Q: The target is the tRNA threonylcarbamoyladenosine biosynthesis protein TsaE: MKSEILTFEEINKLAKKTAEILQNGGCLGLIGDLGVGKTTFTKKICSCYGIKENIKSPTFTYVMEYISENIKIYHFDVYRIMNPEEIYEIGFEDYIGEENAVVIVEWADNILDEMPEDTLYIEIEHNNEMTRKVSVYKLKNGEKYYVDFFNNNSN

The starting design is a 91-residue minibinder: QRQPLTPLKIVYFGDRLTAREIARASRRVVAELEGEDPDVGLEVRVEEIVRDESETGLSEEERREEARRDAEEAAEMIREQFEFRREQARQ

A model of the two together, with the target as the first chain:
Amino acid sequence: MKSEILTFEEINKLAKKTAEILQNGGCLGLIGDLGVGKTTFTKKICSCYGIKENIKSPTFTYVMEYISENIKIYHFDVYRIMNPEEIYEIGFEDYIGEENAVVIVEWADNILDEMPEDTLYIEIEHNNEMTRKVSVYKLKNGEKYYVDFFNNNSN
Amino acid sequence: QRQPLTPLKIVYFGDRLTAREIARASRRVVAELEGEDPDVGLEVRVEEIVRDESETGLSEEERREEARRDAEEAAEMIREQFEFRREQARQ
């Protein structure tokens, strides 16, 4: 999926599919400007796991741990990170190495080199009041490999 | 007998000044809220990130104001999480 224009209904379906992909653990990087819907997307994923916590993303770096019966979610917001290496000081490697944990990083473009190799990225850009421009991809050697979840085998 | 909720863990990160302001504000708010309802289960930690503060482009006064604003935001978030979890526990 490369820069496709999605309604909020389609973005909700993407969030559900993303939760299915990550249900046994993994890493999600969310990329986009303030107010485009990164935290709302995080809320939708958490909801798919039965987590009803008050999901918020302040403007400074933090980690929140949400626990359900079968899964643990670490929600990072790295907006205020100035140098990618700072993520080591917060023990990021321990979070991405934990089994059955989903690591969700908002502002993941601030720490791309520190993200796990198999990270799924969702980039959300403003389009208009009713839609967003969305890309879904993985990185290999710094290059984007786009993923199409809505139409795995569609013609 | 009421079961405590699984703790919600929140970790804040900041440079020395920001970490100090958040730690002071969060400690005060957490102590107040635990006195109201110790079973809600908030765990708040603050970690310092080592930075060259000259790289921010902010004056010392601007950095202090930013740290205060961050601390106020952190305290507000802690209160909101506490109230939300308190309502959960009553169900």
């Amino acid at each position: 999926m490369k820069s496709e224009i999605l309604t909020f209904e389609e973005i909700n379906k993407l969030a559900k599919k993303t939760a299915e992909i990550l249900q046994n653990g993994g890493c999600l990087g969310l990329i986009g400007d303030l107010g485009v819907g990164k935290t709302t997307f995080t809320k939708k994923i958490c909801s798919c796991y039965g987590i009803k916590e008050n999901i918020k993303s302040p403007t400074f770096t933090y980690v929140m741990e949400y626990i359900s019966e079968n899964i643990k979610i670490y929600h990072f917001d790295v907006y205020r990170i100035m140098n990618p290496e700072e993520i080591y000081e917060i023990g990021f490697e321990d979070y991405i190495g934990e089994e059955n944990a989903v690591v969700i990083v908002e502002w993941a473009d601030n720490i791309l080199d520190e993200m796990p190799e198999d990270t799924l990225y969702i980039e959300i850009e403003h389009n208009n009041e009713m839609t967003r421009k969305v890309s879904v991809y993985k990185l290999k050697n710094g290059e984007k490999y786009y993923v199409d979840f809505f139409n795995n085998n569609s013609n | 007998q009421r079961q405590p909720l699984t703790p919600l863990k929140i970790v804040y990160f900041g440079d020395r000044l920001t970490a100090r302001e958040i730690a002071r504000a969060s400690r005060r708010v957490v102590a107040e809220l635990e006195g109201e309802d110790p079973d809600v289960g908030l765990e708040v930690r603050v970690e310092e990130i080592v930075r060259d503060e000259s790289e921010t482009g902010l004056s010392e006064e601007e950095r202090r104001e930013e740290a205060r604003r961050d601390a106020e935001e952190a305290a507000e978030m802690i209160r909101e999480q506490f109230e939300f979890r308190r309502e959960q526990a009553r169900q």

How does it sit?

A: All structures and outcomes here are computed predictions, not measurements, and may not reflect real binding. The binder's first strand pairs with the target's backbone at T61, V63 and E65. Its second helix lies across target P58, F60 and M64, and a loop reaches target M82 and E86.

Q: Is swapping the binder's R to K at position 51, E to N at 73 and A to T at 74 expected to increase affinity?

A: Binder R51 bonds to target R80 and E86, E73 hydrogen-bonds to target T59, and A74 grazes target F60. A large decrease is expected. No reliable pose emerges; the shorter side chains at 51 and 73 may miss their partners.

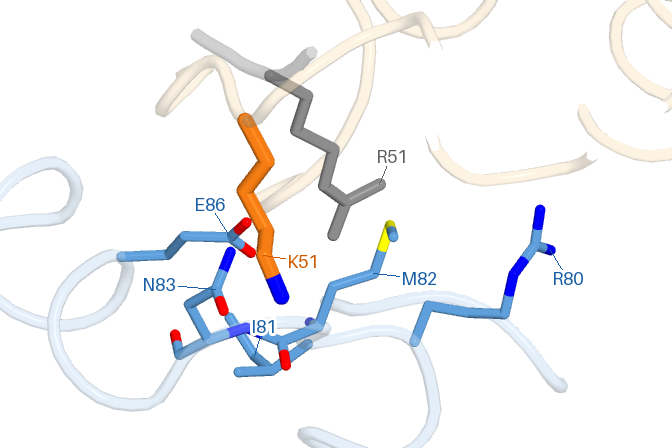
R to K at 51 on the earlier pose near target R80 and E86, with the old side chain gray, the new orange and target residues blue. Throughout, dashed lines are the polar contacts of just the one model drawn; only those that persist from model to model count as bonds in the text.

Q: Is a candidate with I to N at position 49, E to W at 66, F to N at 84 and R to Y at 85 worth pursuing?

A: Binder I49 contacts target E86 and I90, F84 covers target K52 through N54, and E66 and R85 form salt bridges with target R80 and E53. No, predicted binding is far worse. Its placement is uncertain, plausibly because packing and charge pairing go together.

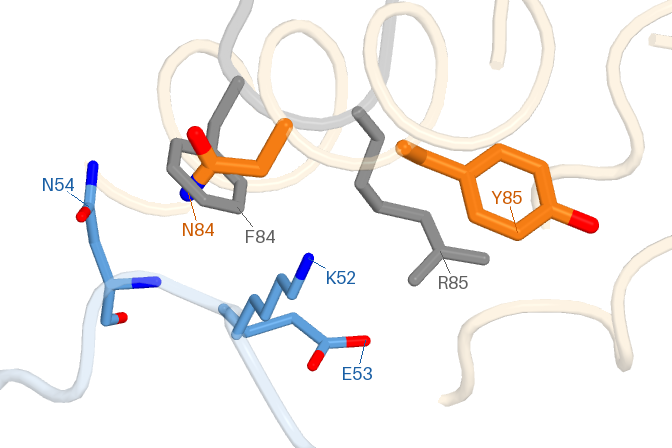
F to N at 84 and R to Y at 85, near target K52, E53 and N54.

Q: How does I to L at position 10, F to P at 13, E to Q at 72 and Q to L at 81 rank against the running best?

A: Binder I10 and Q81 touch target M64, F13 bonds to target T61's backbone, and E72 has no steady partner. The running best is predicted to be much stronger. The candidate finds no dependable pose; proline, lacking an amide hydrogen, could disrupt strand pairing.

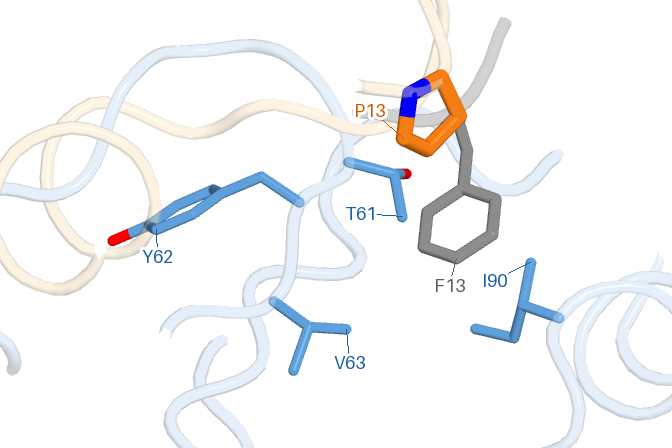
F to P at 13 on the earlier pose, near target T61, Y62 and I90.

Q: Should K to H at position 9, R to L at 51 and T to L at 56 raise affinity?

A: Binder K9 and R51 pair with target E65 and E86, while T56 touches target M82. No, a steep drop is expected. The pose is unresolved, perhaps because both glutamates lose their positive partners.

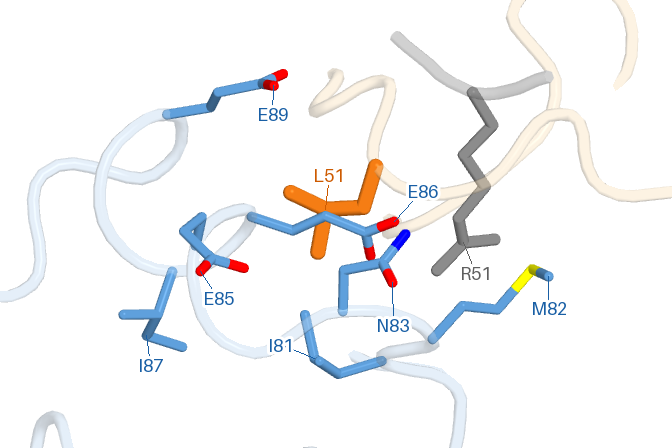
R to L at 51 on the earlier pose, near target M82 and E86.

Q: Is L to Y at position 8, I to M at 10, V to I at 50 and E to K at 73 worth pursuing?

A: Binder L8 and I10 rest against target M64; V50 and E73 bond to target E89 and T59. No, modelled binding is far weaker. Without a trustworthy pose, the charge reversal at 73 is only one suspect.

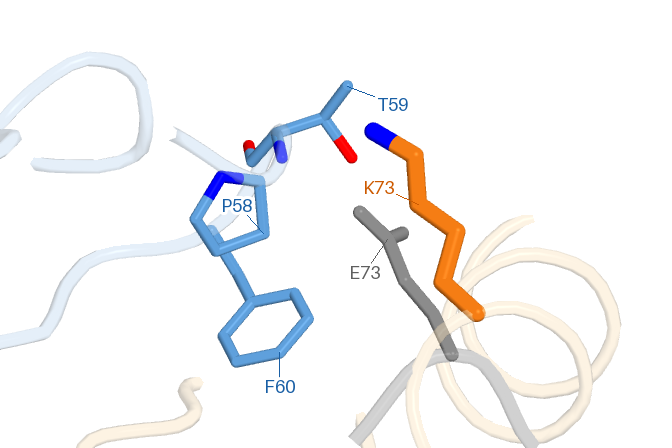
E to K at 73 on the earlier pose, near target P58, T59 and F60.

Q: Which binds more strongly, the running best or F to Y at position 13, R to N at 51, D to E at 70 and Q to Y at 81?

A: Binder F13 nestles against target V63 and I90, R51 and D70 pair with target E86 and R80, and Q81 bonds to target N54. Predictions heavily favor the running best. No clear arrangement emerges; the added hydroxyl at 13 may suit its greasy surroundings poorly.

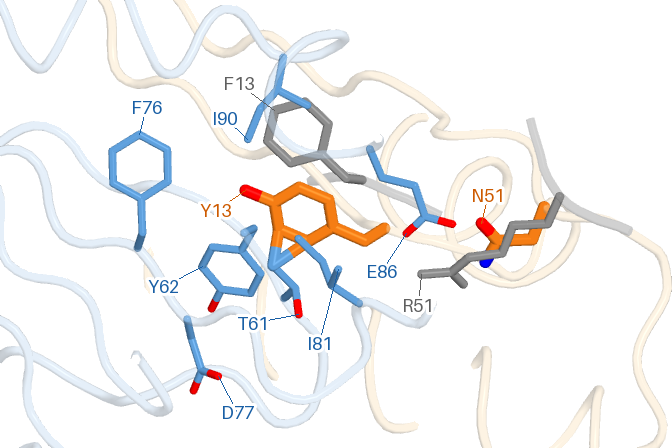
F to Y at 13 and R to N at 51, near target Y62, E86 and I90.

Q: Is E to Q at position 66, M to F at 77 and Q to I at 81 expected to increase affinity?

A: Binder E66 pairs with target R80, M77 contacts target P58, Y62 and M64, and Q81 bonds to target N54. Yes, an increase is expected, making this the running best. F77 meets target K56, P58 and M64, while Q66 and I81 make only glancing contact. The ring may fill this largely hydrophobic patch better, though no swap is isolated.

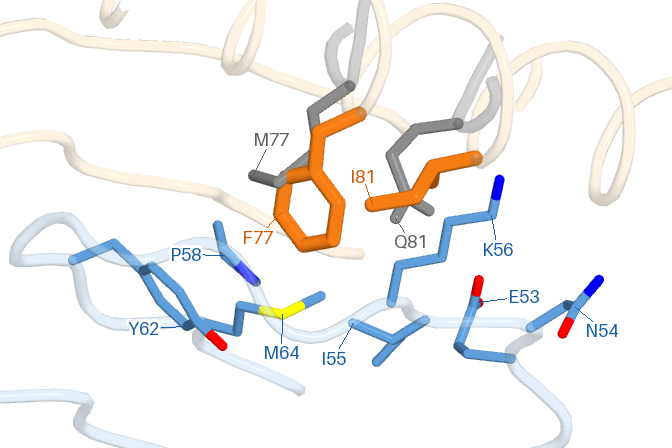
M to F at 77 and Q to I at 81, near target K56, P58 and M64.

Q: From there, is I to L at position 22, V to P at 50, F to M at 77 and I to F at 81 worth pursuing?

A: Binder I22 now lacks steady contact, V50 bonds to target E89, F77 covers that patch, and I81 brushes target E53 and M64. No, predicted binding is much worse. L22, P50 and F81 all make packing contacts, but M77 keeps only target P58. That shrinkage and the lost backbone bond at 50 may outweigh the gains.

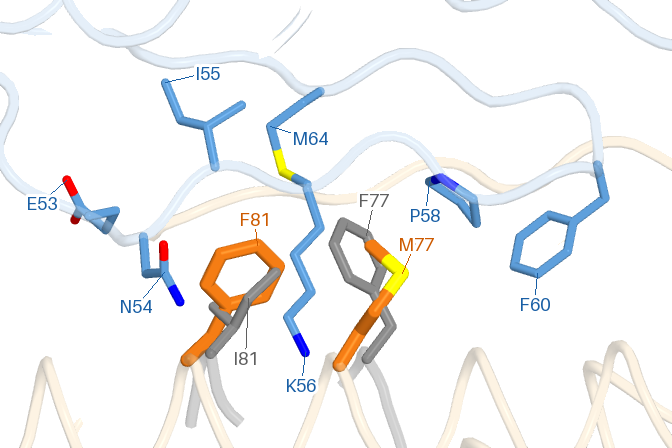
F to M at 77 and I to F at 81, near target E53, P58 and M64.

Q: How does L to I at position 8, Y to G at 12, F to L at 13 and I to L at 81 rank?

A: Binder L8 touches target M64 and Y66, Y12 and F13 cover target F60 through V63, and I81 grazes target M64. The running best is predicted to be far stronger. Placement is unreliable; glycine removes a ring and may loosen the strand.

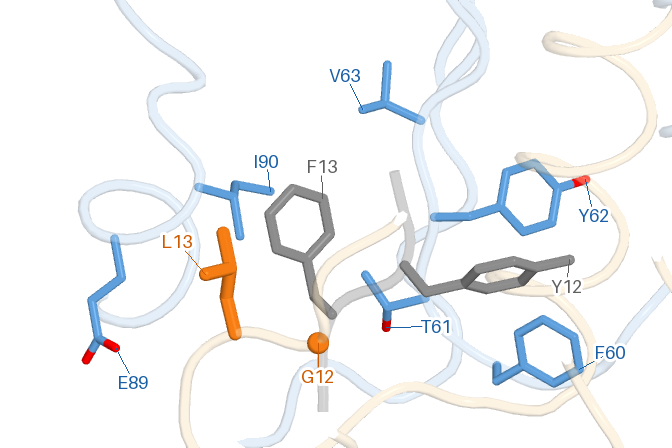
F to L at 13 and Y to G at 12 on the earlier pose, near target F60, Y62 and I90.

Q: Should V to N at position 11, E to N at 48, I to M at 49 and Q to R at 66 increase affinity?

A: Binder V11 pairs with target V63, E48 lacks a steady partner, I49 touches target E89, and Q66 skims target R80. No, a large decrease is expected, with no settled pose. Asparagine may weaken the strand, and arginine could repel target R80.

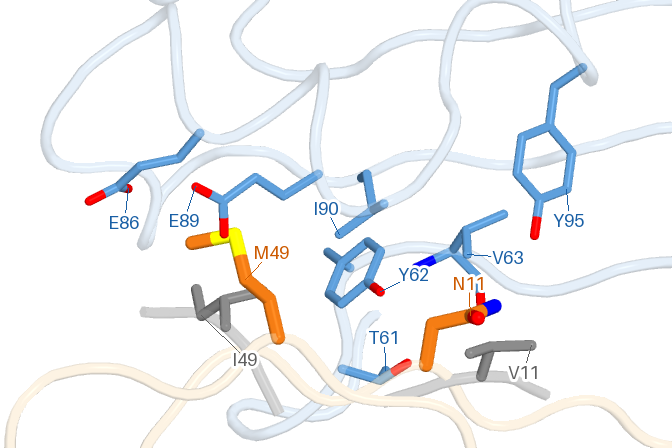
V to N at 11 and I to M at 49, near target V63 and E89.

Q: Is L to I at position 8, K to E at 9 and F to L at 13 worth pursuing?

A: These binder residues touch target M64, E65 and I90, respectively. No, computed binding is far worse. The pose is doubtful, possibly because the new glutamate repels target E65.

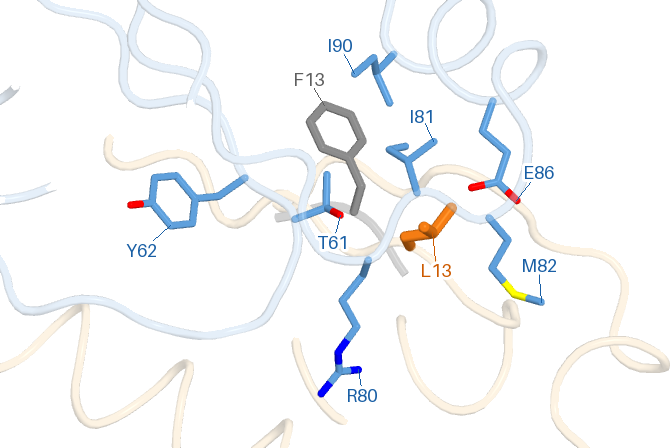
F to L at 13 on the earlier pose, near target T61, Y62 and I90.

Q: Which is stronger, the running best or V to N at position 50, Q to W at 66, D to M at 70 and F to Y at 77?

A: Binder V50 bonds to target E89, Q66 brushes target R80, D70 pairs with it, and F77 covers target P58 and M64. The running best is predicted to be stronger. N50 keeps its backbone bond, W66 makes little contact, and M70 trades its salt bridge for packing. Y77 bonds to target N54 but leaves P58 and M64, perhaps a poor exchange.

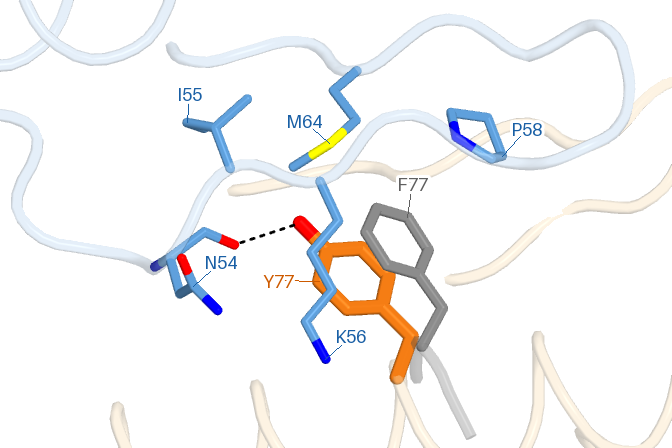
F to Y at 77, near target N54, K56 and P58.

Q: Is L to I at position 8, K to F at 9 and F to L at 13 expected to raise affinity?

A: Binder L8 contacts target M64 and Y66, K9 meets target E65, and F13 touches target T61, V63 and I90. No, a sharp fall is expected. Backbone pairing survives, but I8 only grazes target M64, and L13 exchanges target V63 for Y62. Every candidate with these two swaps fares badly, suggesting that side-chain shape matters alongside greasiness.

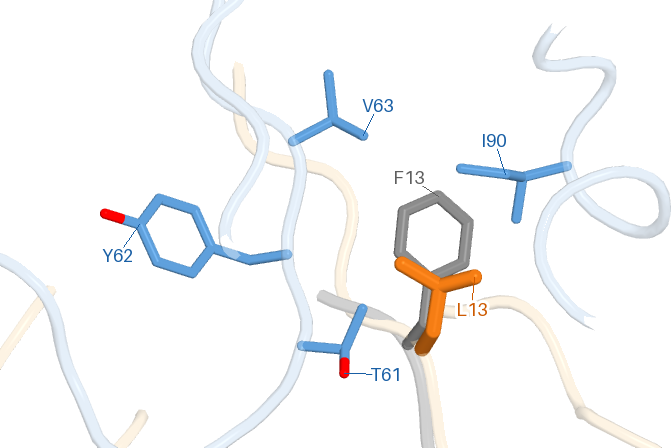
F to L at 13, near target Y62, V63 and I90.

Q: Is V to T at position 11, Y to F at 12, T to E at 18 and E to D at 80 worth pursuing?

A: Binder V11 pairs with target V63, Y12 contacts target F60 and Y62, T18 has no steady partner, and E80 pairs with target K56. Yes, it is predicted to bind better and becomes the running best. T11, F12 and D80 keep those partners, while E18 gains a salt bridge to target R80 and K9 regains one to target E65. The added charge pairs may explain the gain.

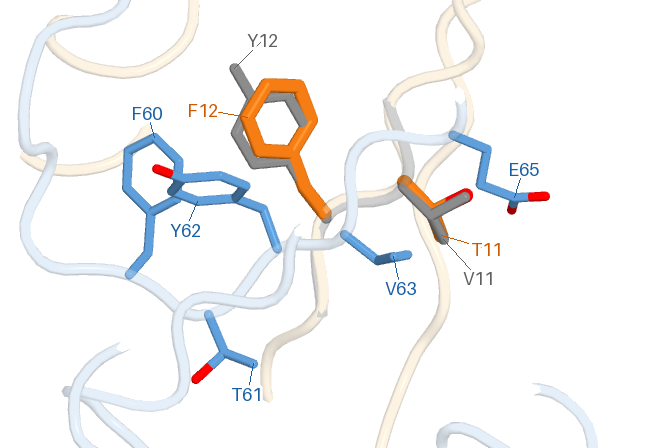
V to T at 11 and Y to F at 12, near target F60, Y62 and V63.

Q: How does I to H at position 49, T to W at 56, Q to W at 66 and A to Y at 74 rank against that?

A: These binder residues touch target E89, M82, R80 (lightly) and F60, respectively. The running best is predicted to be much stronger. No convincing pose forms; the added rings may crowd the interface.

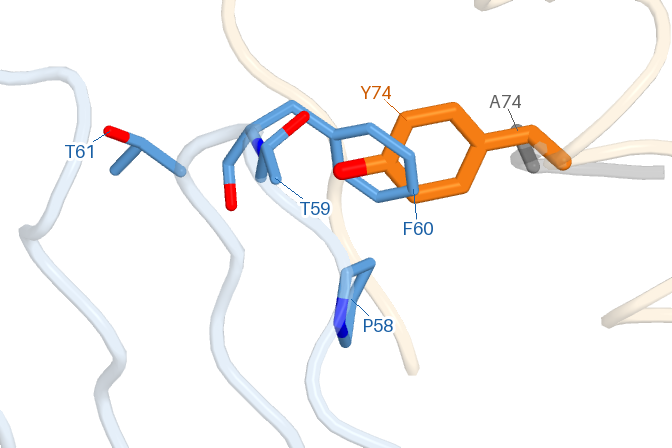
A to Y at 74 on the earlier pose, near target P58 and F60.

Q: Should T to W at position 56, E to K at 73 and F to V at 77 increase affinity?

A: Binder T56 touches target M82, E73 bonds to target T59, and F77 spans target I55, P58, Y62 and M64. No, a large decrease is expected. W56 loses contact, K73 still bonds to target T59 but approaches the positive target R80, and V77 reaches only target P58. Repulsion and lost packing probably combine.

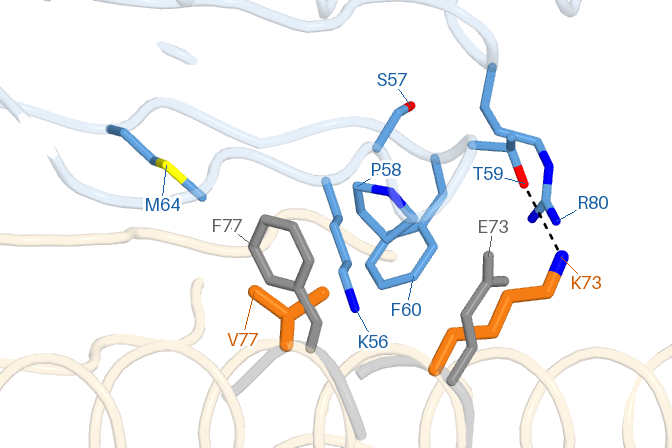
E to K at 73 and F to V at 77, near target P58, T59 and R80.

Q: Which design is best overall?

A: The one carrying T11, F12, E18, Q66, F77, D80 and I81, predicted to bind far better than the start: QRQPLTPLKITFFGDRLEAREIARASRRVVAELEGEDPDVGLEVRVEEIVRDESETGLSEEERREQARRDAEEAAEFIRDIFEFRREQARQ

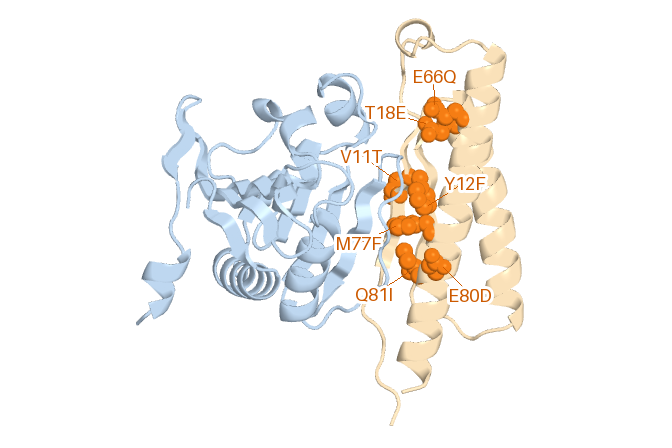
The final complex, with the target pale blue, the binder pale orange and changed side chains as orange spheres.

Q: What does this target want from a binder?

A: The predictions favor a binder strand paired through positions 9, 11 and 13, with leucine at 8, an aromatic ring at 12 and phenylalanine at 13. On the helix, they favor phenylalanine at 77 against target P58 and M64, glutamate at 73 for target T59, and a small residue at 74. Around these, binder K9, R51 and R85 meet target glutamates, while acids at 18, 70 and 80 meet target R80 and K56.

They disfavor proline or glycine in the strand, charge reversals at 9 and 73, smaller side chains at 77, and bulk at 56 and 66. Because the swaps come in groups, each single-position preference remains an inference.